Biochemist: How does a binder grip a mostly helical surface where alanines and aromatic rings sit among charged side chains? That is the problem with this Sphingomonadales protein, a VapC family toxin of a type II toxin-antitoxin system.

The target: MIIIDTSTWVDHFRGIDTLLDSPPVQSVRRLLHPFVYGELLLSGLPKNSAVREILQDLQMAPIAEPSEVAAFIEWAGLAGTGVGYVDAHLLVSARMLENGRLLTQDRNLMAQAQRLDMAYQP

The starting 68-residue minibinder: SKEPEARGFKILLVLLGFTTAERFDALWAEFRKANGNNFTSRQLLRFLAKKLGIEKKTVERMELIYTD

Computed backbone of the complex, before any changes:
Amino acid sequence: MIIIDTSTWVDHFRGIDTLLDSPPVQSVRRLLHPFVYGELLLSGLPKNSAVREILQDLQMAPIAEPSEVAAFIEWAGLAGTGVGYVDAHLLVSARMLENGRLLTQDRNLMAQAQRLDMAYQP
Amino acid sequence: SKEPEARGFKILLVLLGFTTAERFDALWAEFRKANGNNFTSRQLLRFLAKKLGIEKKTVERMELIYTD
């Protein structure tokens, strides 16, 4: 199972790349994190019904409690790494999934996901 | 087995009300004296759970998030 970060979704819907259409990504179960969904809505994505249908068909990722994420930030040494708070939620949520991984193209988040053995690299 | 991992457990257990910062530090010092640097996050977590009487469901959730 994989969680996909906000910028990777944005690149997809804006037509910047075809990563999410590729066989390695299409062949795995993809979960939508509720906070990624919120960020996509705020980013002003086109109100095209195809985008909404894609997002509505995804199962939601679990949300960790704020105390759990705060503890994880310290536990995993994420301070000062350039990882955002939503990104920290994505990492914890992936940990709550059996064999959960994070798909991202963000340099800072990728570095931390790789260090934590959590990066999805098709 | 690292200081950041212990600090993470301290934040969580203090915020959840299982211990105080002072009691945690004493338990951490006790654990380090007995184990040096030769331990896993799971071993530390199980030690804390026993000492603080942490419920099984809470321990299982912490093992899911904070140990590999």

Structural biologist: Binder helix 1 lies along the target's S67 to W75, while helix 4 and the following loop reach its E68, F72, W75, R95 and M96. The structures are models, so every effect on binding is a prediction.

Biochemist: Is the binder swap pair E5S+S41K tolerated without loss of affinity?

Structural biologist: No, predicted affinity falls sharply. E5 lies against target W75 and S41 grazes it. Shortening one and enlarging the other may disturb that fit, but there is no reliable pose to inspect.

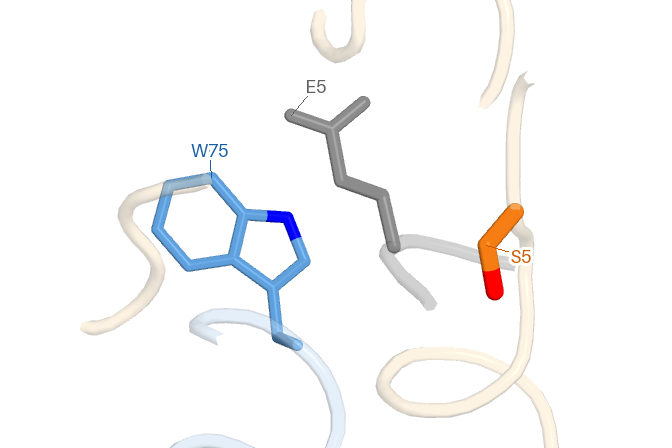
E5S near target W75, overlaid on the earlier pose, with the old side chain gray, the new orange and target residues blue. Only one of the repeated predictions is pictured each time, with dashes for its possible hydrogen bonds; a bond that most other predictions lack is treated as absent in the text.

Biochemist: How would you classify R61F+L64D?

Structural biologist: Strongly affinity-reducing, in the prediction. Phenylalanine cannot keep R61's salt bridge to target E68, and aspartate puts a charge where L64 meets target M96. Either could hurt, and the placement becomes uncertain.

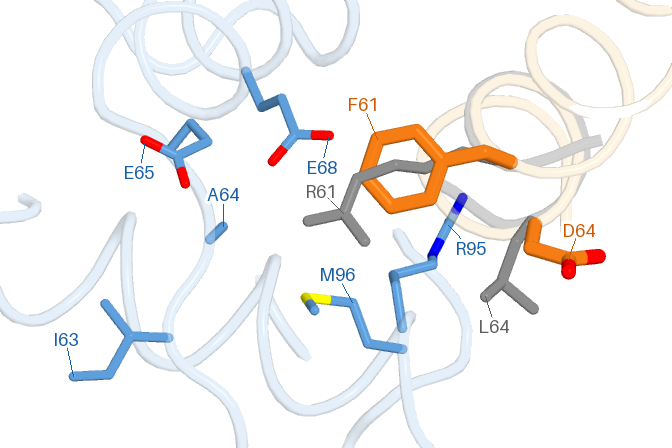
R61F+L64D overlaid on the earlier pose, near target E65, E68, R95 and M96.

Biochemist: Would binding be better or worse after P4R+Y66H?

Structural biologist: Much worse, the model suggests, with no dependable pose. P4 only brushes target E74 and W75, whereas Y66 nestles against target A71, F72 and W75. A smaller, more polar histidine may fill that space poorly.

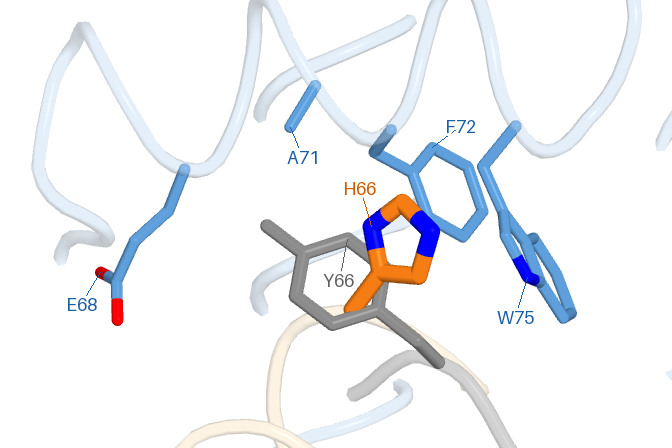
Y66H overlaid on the earlier pose, beside target E68, A71, F72 and W75.

Biochemist: Does Y66F strengthen binding?

Structural biologist: Yes, predicted binding is far stronger, and this becomes the working design. The ring keeps those three neighbors, although the hydrogen bond to target E68's backbone and a backbone hydrogen bond to W75 disappear. Perhaps taking tyrosine's hydroxyl out of water costs more than its bond repays.

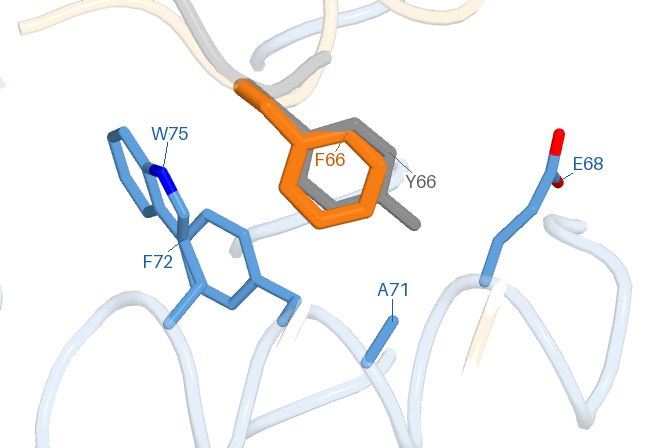
Y66F with target E68, A71, F72 and W75.

Biochemist: Is I11T tolerated?

Structural biologist: No, modeled affinity drops. Isoleucine covers target A70, A71 and E74; threonine packs only against A71 and hydrogen-bonds to E74. That bond apparently cannot replace the nonpolar coverage, even with binder R61 now resting against target E68.

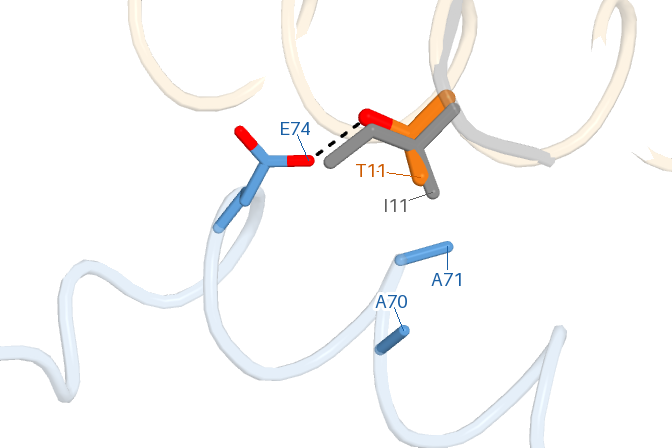
I11T with target A70, A71 and E74.

Biochemist: Where does G8V+S41W fall?

Structural biologist: It is predicted to reduce affinity greatly, and gives no trustworthy pose. G8 sits just off target A71, E74 and W75, and in the working design S41 hydrogen-bonds to W75. Larger side chains may crowd that ring, and the serine's bond is forfeited.

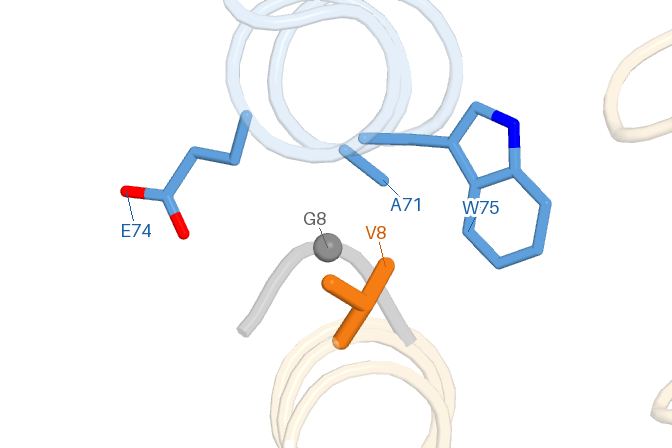
G8V with target A71, E74 and W75.

Biochemist: Better or worse with I11Y+D68Y?

Structural biologist: Worse, as modeled. Y11 keeps target A70 and A71 but trades E74 for S67, and binder L12 shifts from target E68 to S67. Y68 goes beyond aspartate's glancing touch to lie against target W75 and L116. These contacts don't clearly explain the decline.

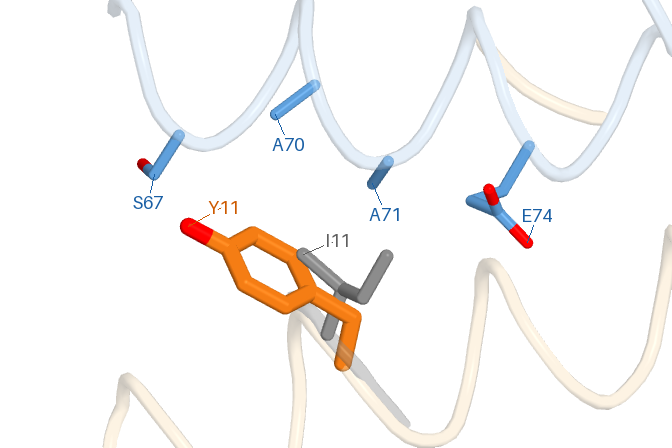
I11Y with target S67, A70, A71 and E74.

Biochemist: Does P4V+T67M tighten binding?

Structural biologist: No, it is expected to be much weaker. P4 makes little contact, and T67 hydrogen-bonds to target R95 through the backbone, which methionine could also do. Without a credible pose, the cause stays unclear.

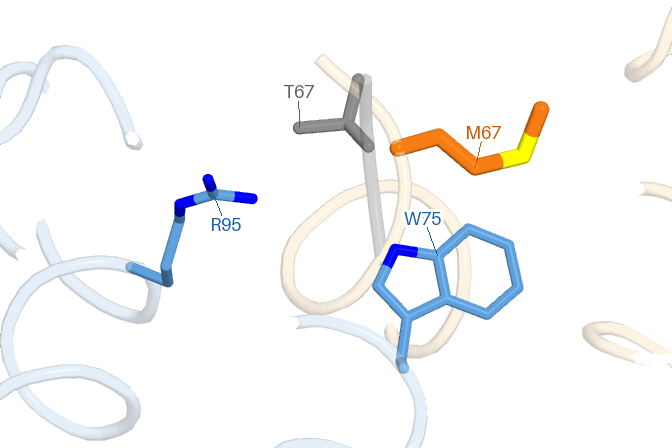
T67M with target W75 and R95.

Biochemist: Can the binder take R7F and keep its affinity?

Structural biologist: No, the computed loss is large, and the pose becomes unreliable. R7 forms a salt bridge with target E74, which an uncharged ring cannot do. As this swap comes alone, that pairing probably matters.

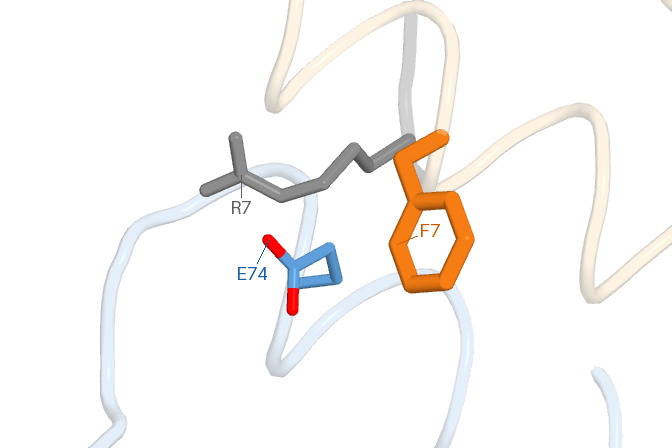
R7F with target E74.

Biochemist: Is L64F+F66M enhancing, reducing or neutral?

Structural biologist: Markedly reducing, by prediction, with no settled pose. L64 now only skims target R95, but F66 lies against target A71, F72 and W75. Flexible methionine may be a poor substitute for a flat ring, though the bulk at 64 could contribute.

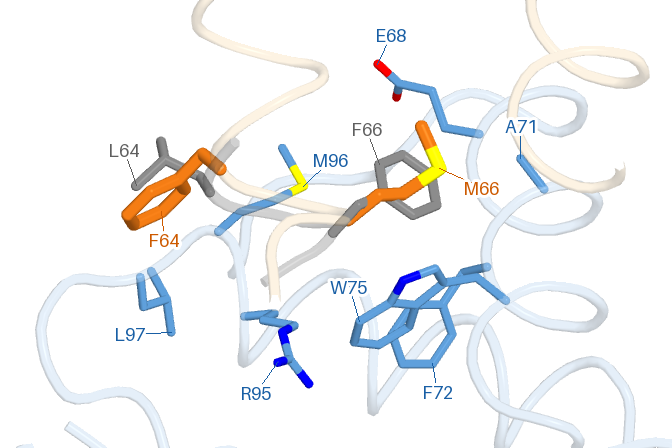
L64F+F66M with target A71, F72, W75, R95 and M96.

Biochemist: Would E5L+F66L bind better or worse?

Structural biologist: Far worse in the model, which cannot place it reliably. Both original residues touch target W75. Leucine keeps position 66 greasy but removes the aromatic face, a plausible cause.

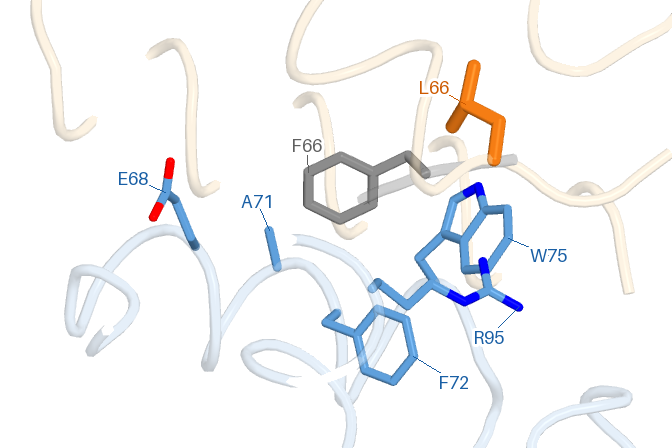
F66L overlaid on the earlier pose, beside target A71, F72 and W75.

Biochemist: Does F66L+D68N strengthen binding?

Structural biologist: No, predicted binding weakens greatly, again without a clear pose. Binder D68 hardly meets target W75, so suspicion falls on the F66L shared with the previous candidate.

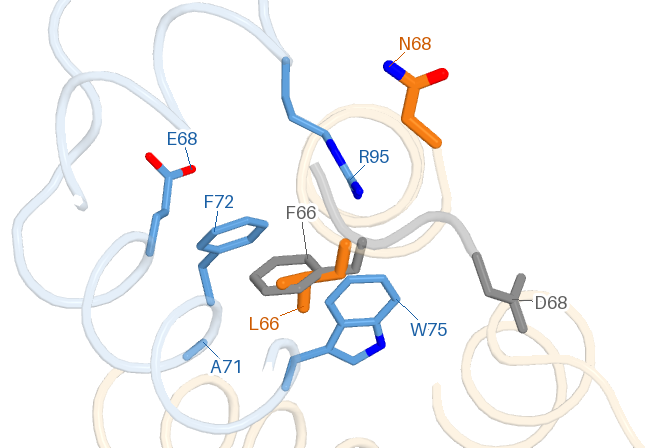
F66L+D68N with target A71, F72, W75 and R95.

Biochemist: Is E5I+L64R tolerated?

Structural biologist: Yes, modeled affinity even improves, making this the working design. I5 keeps glutamate's contact with target W75, R64 extends along target R95 and M96 where leucine scarcely reached, and binder L16 now meets target S67. A nonpolar partner may suit the tryptophan, and arginine's long stem offers packing, but neither swap is isolated.

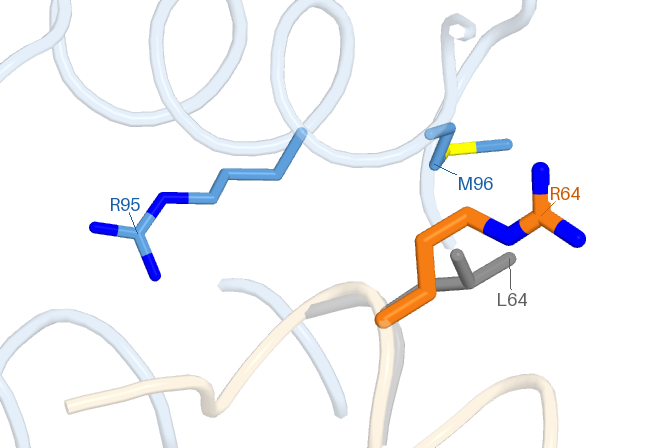
L64R with target R95 and M96.

Biochemist: How do you classify I5V+F66I?

Structural biologist: Heavily affinity-reducing, as computed. V5 exchanges packing on target W75 for a backbone hydrogen bond. I66 keeps W75 and gains a backbone bond to target R95, but leaves A71 and F72. Binder I11 and L12 also lose A71, and S41 loses its bond to W75. Despite new contacts elsewhere, the core seems to loosen.

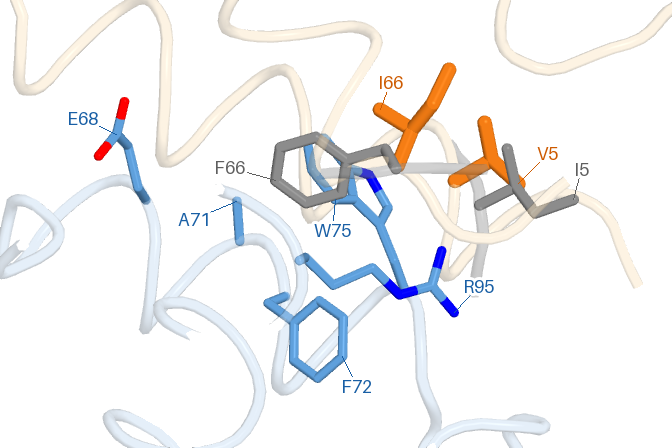
I5V+F66I with target A71, F72, W75 and R95.

Biochemist: Better or worse after P4R+F66Y?

Structural biologist: Neither, predicted binding is similar, so the working design stays. Unlike proline, R4 spreads over target E74 through G77 and hydrogen-bonds to W75's backbone. Y66 regains its bond to target E68's backbone, while binder I65 loses contact with E68. Since tyrosine fared worse earlier, the swaps may cancel.

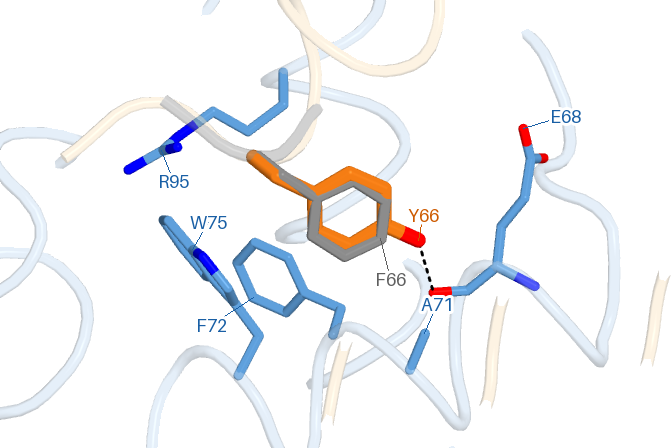
F66Y with target E68, A71, F72 and W75.

Biochemist: Does P4R+L16Q strengthen binding?

Structural biologist: Yes, the prediction improves, and both swaps are kept. R4 makes the same contacts, despite target R115's positive charge nearby, and binder R7 adds packing against target E74. Q16 hydrogen-bonds to target S67, where leucine simply rested. Either swap could supply the gain.

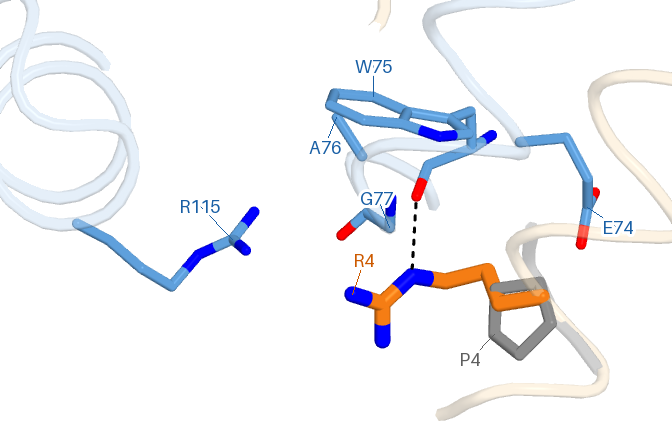
P4R with target E74, W75, A76, G77 and R115.

Biochemist: Which design comes out best overall?

Structural biologist: That one, with P4R+E5I+L16Q+L64R+Y66F. It has a confidently modeled interface and is predicted to bind far better than the start.

Its sequence: SKERIARGFKILLVLQGFTTAERFDALWAEFRKANGNNFTSRQLLRFLAKKLGIEKKTVERMERIFTD

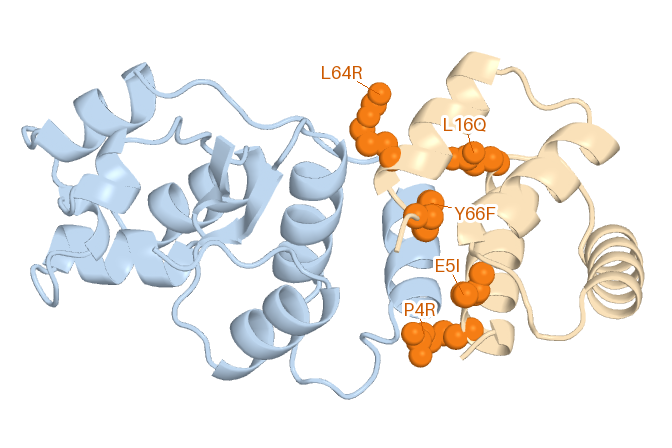
The final complex, target pale blue and binder pale orange, with side chains changed from the start as orange spheres.

Biochemist: What does this target want from a binder?

Structural biologist: The predictions favor phenylalanine at binder position 66, against target A71, F72 and W75, within a nonpolar core of binder I5, F9, I11, L12 and I65. Around it, they favor R7 paired with target E74 and, less certainly, R61 with target E68, a small hydrogen-bonding S41 beside W75, and glycine at 8.

Binder R4 and Q16 appear useful at the edges, though their support comes only from paired swaps. So does that for R64, which makes no clear contact in the final model.

The models argue against losing the charge at 7, putting threonine at 11 and, judging from paired swaps, using histidine or nonaromatic side chains at 66. In the core, they favor close nonpolar packing over an extra hydrogen bond.